# Reading a nanobody interface on a DUF3343 protein

A helix-borne leucine, with an acidic residue about a turn away on either side, marks this site on a DUF3343 domain-containing protein from Fournierella. The binder is a nanobody. All structures and binding effects here are computed predictions, not experimental measurements.

Target: MRPKQQRIVLAFSSTAAALEFESKAETAGFTGRLFPVPSSITAGCGLAWQESTEHSDALRLFLQEHDFGEVKWVEMLV

Starting nanobody: QVQLQESGGGLVQAGGSLRLSCAASGNPYLLPIMGWYRQAPGKEREFVAAINRKGNTNYADSVKGRFTISRDNAKNTVYLQMNSLKPEDTAVYYCASLPAGYWGQGTQVTVSS

Structure prediction before any mutation:
């Protein structure tokens, strides 16, 4: 059992976008992972990415550099 | 492996300017986002500025309007232009890759009043 932590959750409009994000984010050195999108988030697919809040500035710049379509950004306990 | 080397630090009077450089070597194509952090004596290291390969930037509120980050992708070099320097800007400035966590050795900036 792992206690929940405040993390950045990205929700994607399609599975293709989520998988492309995962591939590029891992190459760029992000340490998060895909997981089932929380029910509180309305998204176009069932996958979301969770990331450490300490990477917030890098993640924002990363999203500006790439086109993953519409991406929702939510900070929440997961 | 990636190596980061800062240069351009020094002593400057308040109101003055300095330009820091950070040269990346080794395997630098793994550095899509580069940034600067600083650490003053007795304080925690703090974020200063970051830039992606397309030139989008983000700044700490304390330096906005005074500092400008830029990069030359062909030279694998990132710059920090520091204007209107204040004594509270005195710190060791570190170049870093984000989020991968490669760090340079640091360069001292000292702003005298």
């Amino acid at each position: 059992m792992r206690p929940k932590q405040q993390r950045i959750v990205l929700a994607f409009s399609s599975t293709a976008a989520a998988l492309e994000f995962e591939s590029k984010a891992e190459t760029a050195g992000f340490t998060g992972r895909l997981f089932p999108v929380p029910s509180s988030i309305t998204a176009g697919c069932g996958l979301a990415w969770q990331e450490s809040t300490e990477h917030s500035d890098a993640l924002r710049l990363f999203l500006q550099e790439h086109d993953f379509g519409e991406v929702k950004w939510v900070e929440m306990l997961v | 492996q990636v190596q980061l080397q800062e240069s351009g630090g020094g002593l400057v009077q308040a109101g003055g300017s300095l330009r820091l450089s950070c040269a990346a070597s080794g395997n630098p194509y793994l550095l899509p986002i580069m940034g600067w952090y600083r650490q003053a004596p007795g304080k925690e290291r703090e974020f200063v500025a970051a830039i992606n390969r397309k030139g989008n930037t983000n700044y700490a509120d304390s330096v906005k309007g005074r500092f400008t980050i830029s990069r030359d992708n062909a030279k694998n070099t990132v710059y920090l232009q520091m204007n209107s320097l204040k004594p509270e800007d005195t710190a060791v400035y570190y170049c870093a890759s984000l989020p991968a966590g490669y760090w340079g050795q640091g360069t001292q900036v000292t702003v005298s009043s």

Numbering runs sequentially along each chain, not by an antibody scheme. Swaps always name binder residues, and each variant is built from and compared with the best design so far.

## 1. N52T and K54I

Problem: In CDR2, N52 and K54 hydrogen-bond to the backbone of target L61 and E65, respectively, and both lie against E65. How does a variant with N52T and K54I compare in predicted affinity?

Solution: It falls short of the starting design. Its placement is uncertain, but lost hydrogen bonds are a plausible cause.

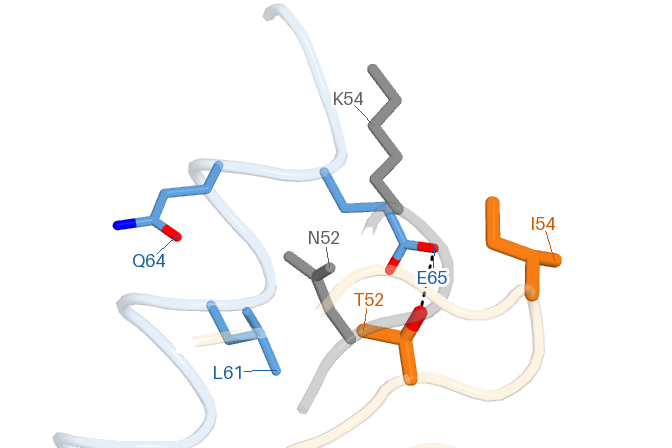
N52T and K54I near target L61, Q64 and E65, with old side chains gray, new ones orange and target residues blue. Only one of the repeated predictions is pictured each time, with dashes for its possible hydrogen bonds; the text follows the consensus of the predictions, so the two can differ.

## 2. K54T, T57A and P99F

Problem: Binder K54 contacts target E65, binder T57 grazes target L61, and CDR3's P99 rests on target G29, F30, H55 and A58. Do K54T, T57A and P99F weaken predicted binding?

Solution: Yes, greatly. No reliable binding position emerges, and the three effects cannot be separated.

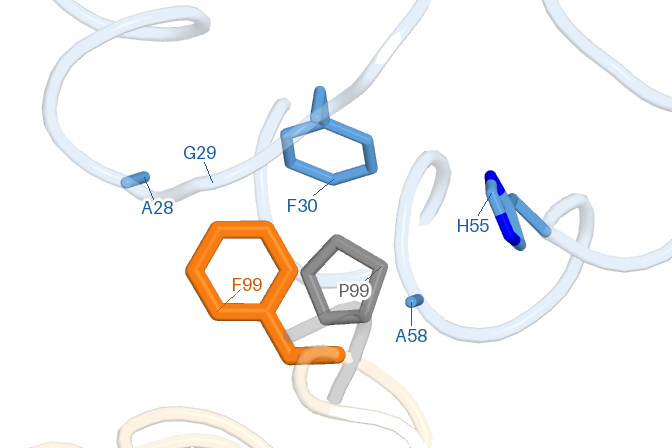
P99F beside target G29, F30, H55 and A58.

## 3. N52M, K54Y and N56L

Problem: N52 and K54 bond to the target backbone, while N56 lies against target Q64. Do N52M, K54Y and N56L improve predicted binding?

Solution: No, it declines. The docking is unsettled; greasier side chains may suit this polar stretch poorly.

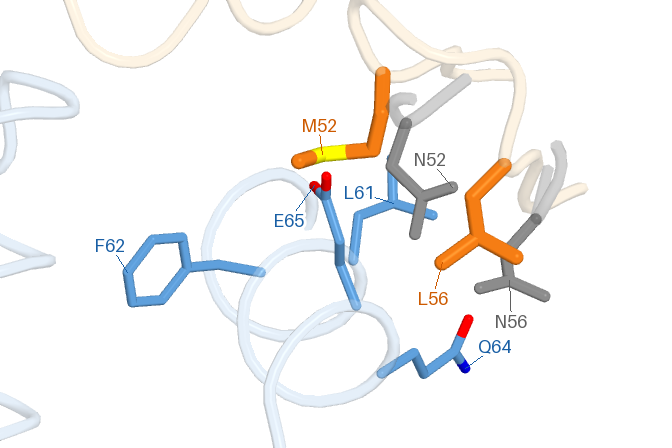
N52M and N56L near target L61, Q64 and E65.

## 4. I33S, N56Q and P99D

Problem: CDR1's I33 covers target A58, L61 and F62, N56 meets target Q64, and P99 sits by target F30. Would predicted binding suffer with I33S, N56Q and P99D?

Solution: Yes, severely. The geometry is uncertain, though making two nonpolar contacts polar could contribute.

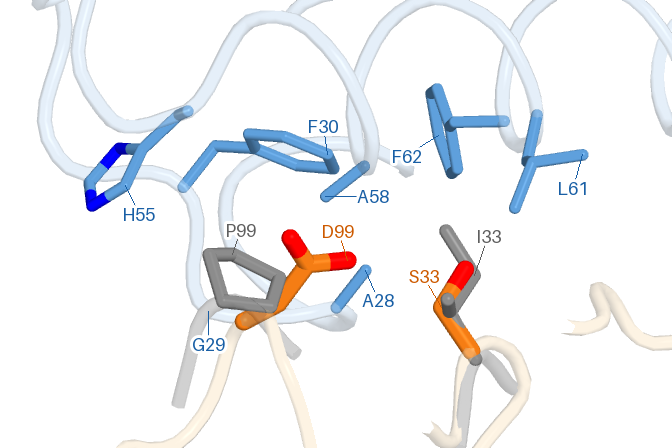
P99D and I33S, overlaid on the earlier pose, near target F30, A58, L61 and F62.

## 5. N52V, T57V and N58K

Problem: Binder N52, T57 and N58 all touch target L61, and N58 hydrogen-bonds to target D57. Is predicted binding lower or higher after N52V, T57V and N58K?

Solution: Lower, with no dependable pose. Valine cannot make N52's side-chain hydrogen bond, which may matter.

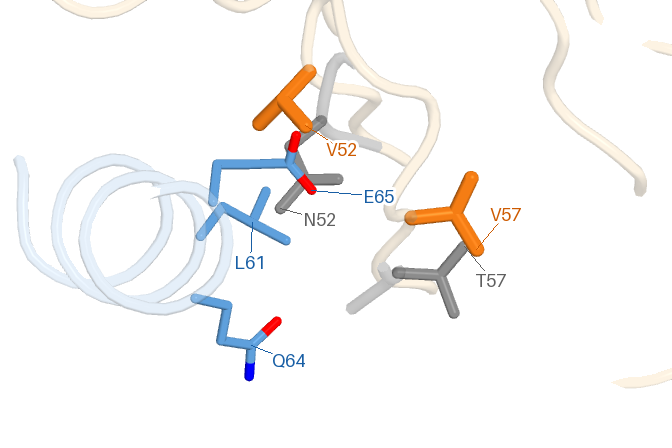
N52V and T57V near target L61, Q64 and E65.

## 6. P99L

Problem: P99 nestles against target G29, F30, H55 and A58. Tighter or looser predicted binding after P99L?

Solution: Looser. Leucine's placement is unclear, but proline's compact ring probably fits better or steadies CDR3.

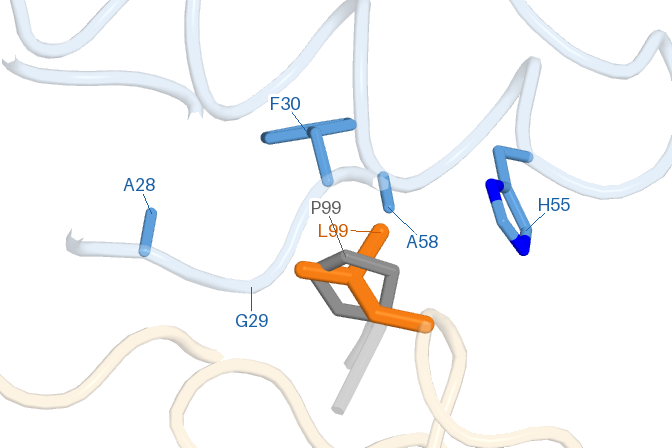
P99L beside target G29, F30, H55 and A58.

## 7. N58K

Problem: Binder N58 hydrogen-bonds to target D57 and leans on target L61. How does N58K alone compare in predicted affinity?

Solution: It outperforms the starting design and is kept. Lysine touches both residues and forms a salt bridge with D57, although framework F47 loses its contact there. Charge pairing plausibly helps, and the other swaps probably caused variant 5's decline.

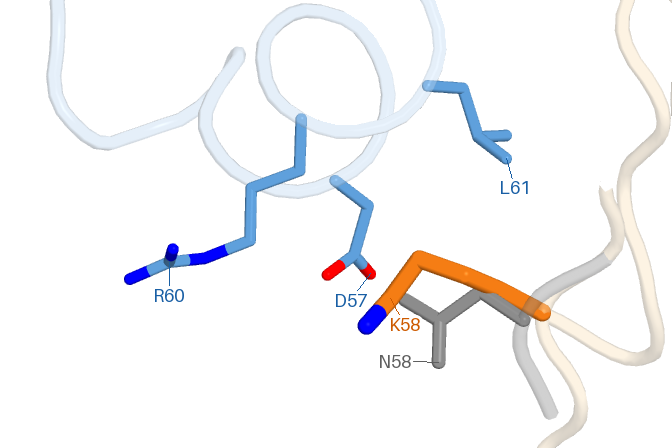
N58K near target D57, R60 and L61.

## 8. R53A

Problem: CDR2's R53 lies along target E65 and forms a salt bridge with it. Does R53A make the binder less effective in the model?

Solution: Yes, less effective. Alanine only brushes E65, suggesting that arginine's reach and positive charge are useful.

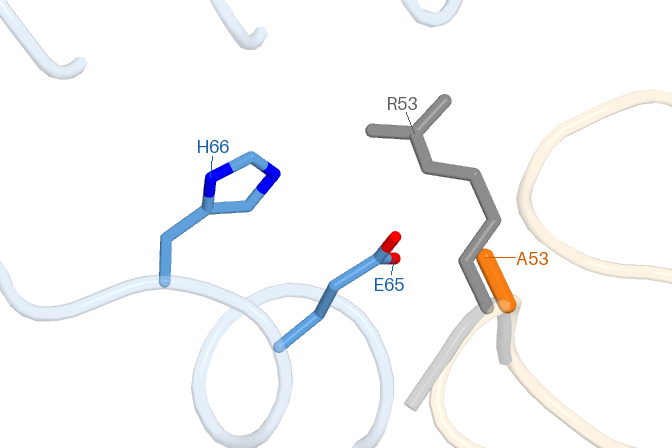
R53A near target E65 and H66.

## 9. Y29D and P32A

Problem: In CDR1, Y29 has no consistent target contact, while P32 rests on target A28. Do Y29D and P32A improve predicted binding?

Solution: Yes, greatly, and both are carried forward. Binder D29 now meets target T27, A32 skims target E65, and binder L98 leaves target A58. Removing proline may let the loop settle differently, but neither swap is tested alone.

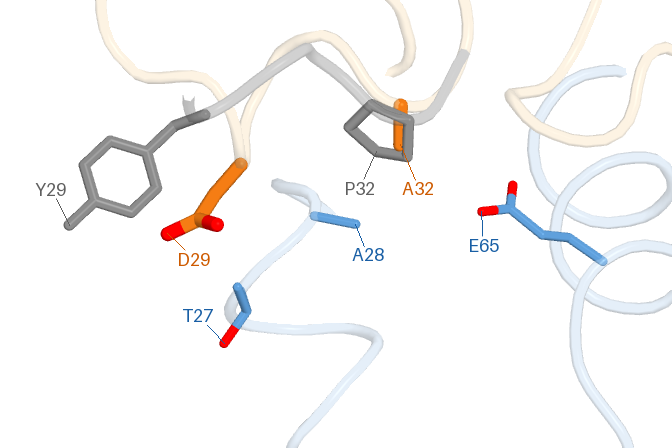
P32A and Y29D near target T27, A28 and E65.

## 10. P28E, L31T and K58L

Problem: CDR1's P28 and L31 make no lasting target contact. Binder K58 now lies against target D57 and L61 without a steady salt bridge. Would predicted binding suffer with P28E, L31T and K58L?

Solution: No, it would improve, and all three are kept. Binder L58 contacts D57, while E28 and T31 stay clear of the target. These contacts do not explain the gain, but position 58 evidently need not be charged.

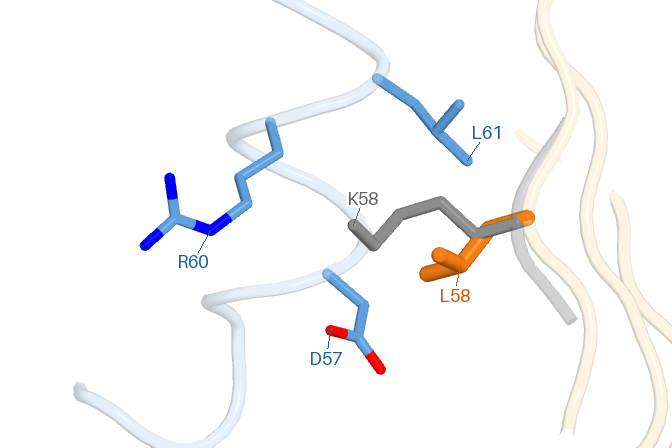
K58L near target D57, R60 and L61.

## 11. T31L, A32P and I33V

Problem: Binder T31 has no steady contact, A32 grazes target A28 and E65, and I33 covers target A58, L61 and F62. Is predicted binding lower or higher after T31L, A32P and I33V?

Solution: Much lower. Valine retains only L61 and binder D29 loses target T27, although P99 regains target A58. The restored proline may shift CDR1, but the swaps cannot be disentangled.

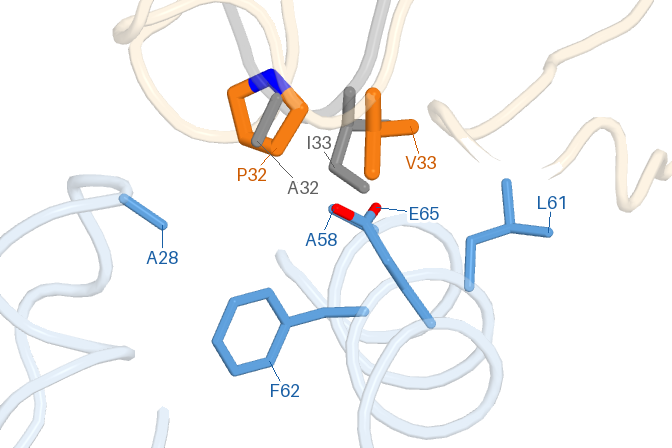
I33V and A32P near target A28, A58, L61 and F62.

## 12. I33S and T57A

Problem: I33 spans target A58, L61 and F62, and binder T57 lightly touches L61. Tighter or looser predicted binding after I33S and T57A?

Solution: Neither, really, and the swaps are not kept. Both new residues merely brush L61, while binder L58 gains target L61 and P99 gains target A58. Those contacts may compensate, so a smaller residue at 33 is not necessarily costly.

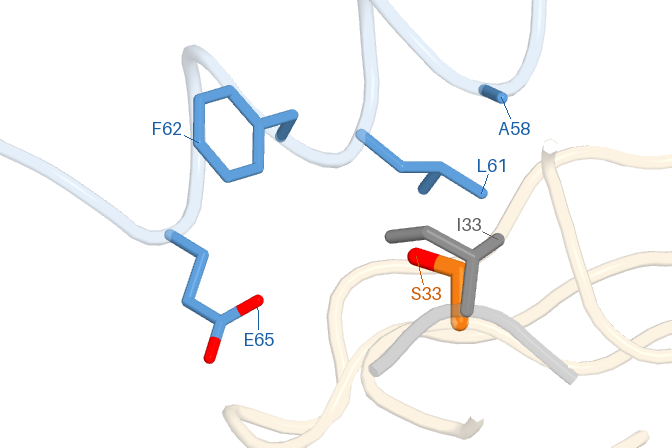
I33S near target A58, L61 and F62.

## 13. D29E, L30K and A32N

Problem: Binder D29 contacts target T27, binder L30 skims target T27, A28 and G29, and A32 grazes target A28 and E65. How does a variant with D29E, L30K and A32N compare in predicted affinity?

Solution: It falls far short. Binder E29 keeps T27, K30 hydrogen-bonds to T27's backbone, and N32 brushes E65. Binder L58 and P99 also gain contacts, so the visible interactions leave the loss unexplained.

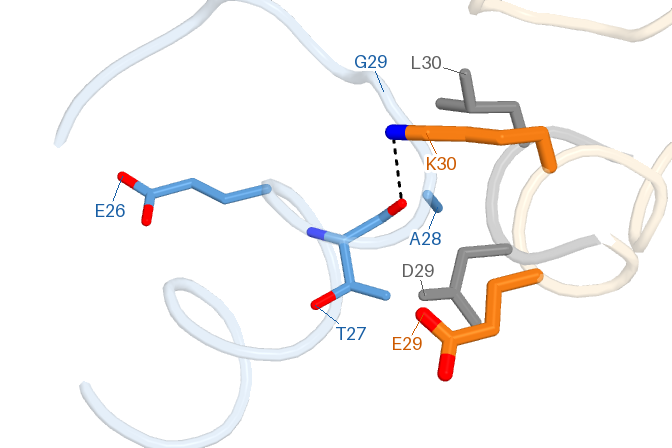
L30K and D29E near target T27, A28 and G29.

## 14. I33K

Problem: I33 faces the nonpolar patch of target A58, L61 and F62. Does I33K weaken predicted binding?

Solution: Yes, sharply, leaving no trustworthy pose. Since serine is tolerated in variant 12, the likely trouble is fitting a long, charged side chain against this patch.

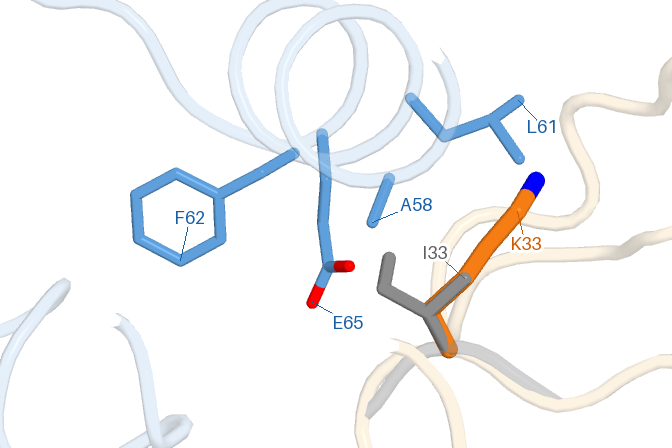
I33K, overlaid on the earlier pose, near target A58, L61 and F62.

## 15. A50D, T57S and P99R

Problem: CDR2's A50 and T57 graze target L61, and P99 rests on target G29, F30 and H55. Do A50D, T57S and P99R improve predicted binding?

Solution: No, it declines steeply, and the pose is unresolved. New charges beside nonpolar surfaces may contribute, as may losing proline.

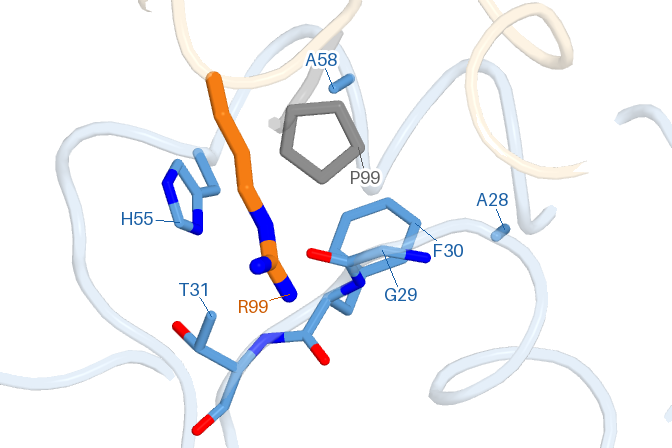
P99R, overlaid on the earlier pose, near target G29, F30 and H55.

## 16. D29E and L58Y

Problem: Binder D29 meets target T27, and binder L58 meets target D57. Would predicted binding suffer with D29E and L58Y?

Solution: Yes, badly, although glutamate keeps T27 and tyrosine reaches both D57 and target L61. The contacts offer no explanation. D29E, shared with variant 13, is a suspect but is never isolated.

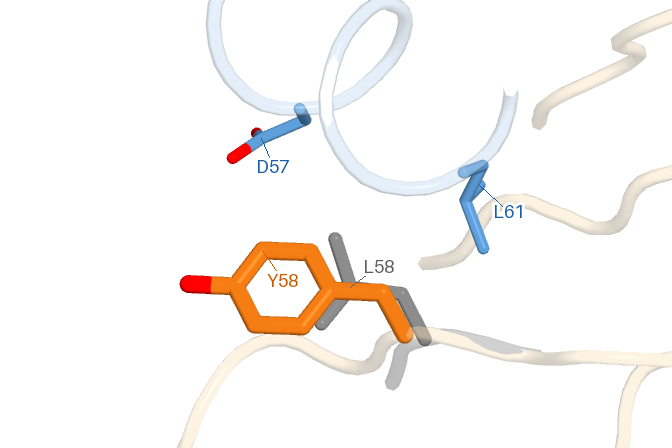
L58Y near target D57 and L61.

## What this target wants

The best design overall is variant 10, predicted to bind far better than the start, with a confidently modelled interface. It carries P28E, Y29D, L31T, P32A and N58L.

Final nanobody: QVQLQESGGGLVQAGGSLRLSCAASGNEDLTAIMGWYRQAPGKEREFVAAINRKGNTLYADSVKGRFTISRDNAKNTVYLQMNSLKPEDTAVYYCASLPAGYWGQGTQVTVSS

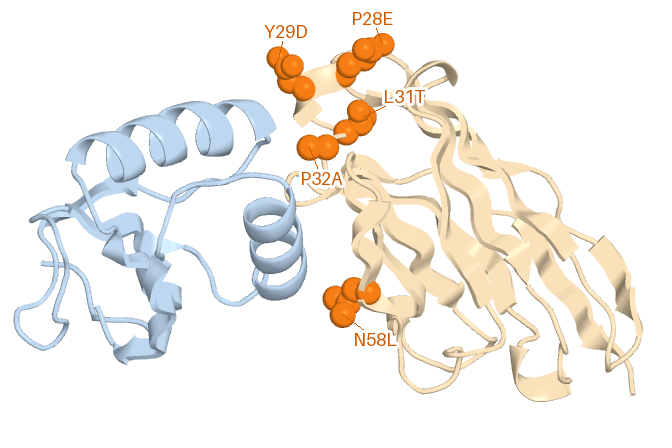
The final complex, target pale blue and binder pale orange, with changed side chains as orange spheres.

The predictions favor a polar CDR2 along the target's L61 to E65 stretch. Binder N52 and K54 bond to its backbone, N56 meets Q64, and R53 does better than alanine beside E65. The support for N52, K54 and N56 comes only from combined swaps. Against target D57, lysine at binder position 58 beats asparagine, and leucine works in the best combination.

The nonpolar contacts favor proline at binder 99, against target G29, F30 and H55, and an uncharged residue at binder 33, where isoleucine covers target A58, L61 and F62. Elsewhere in CDR1, the favored pairing is binder D29, beside target T27, with a small alanine at 32.

The predictions argue against lysine at 33, replacing P99, trimming R53 and, more tentatively, lengthening D29 or restoring P32. Extra contacts alone do not make a design better.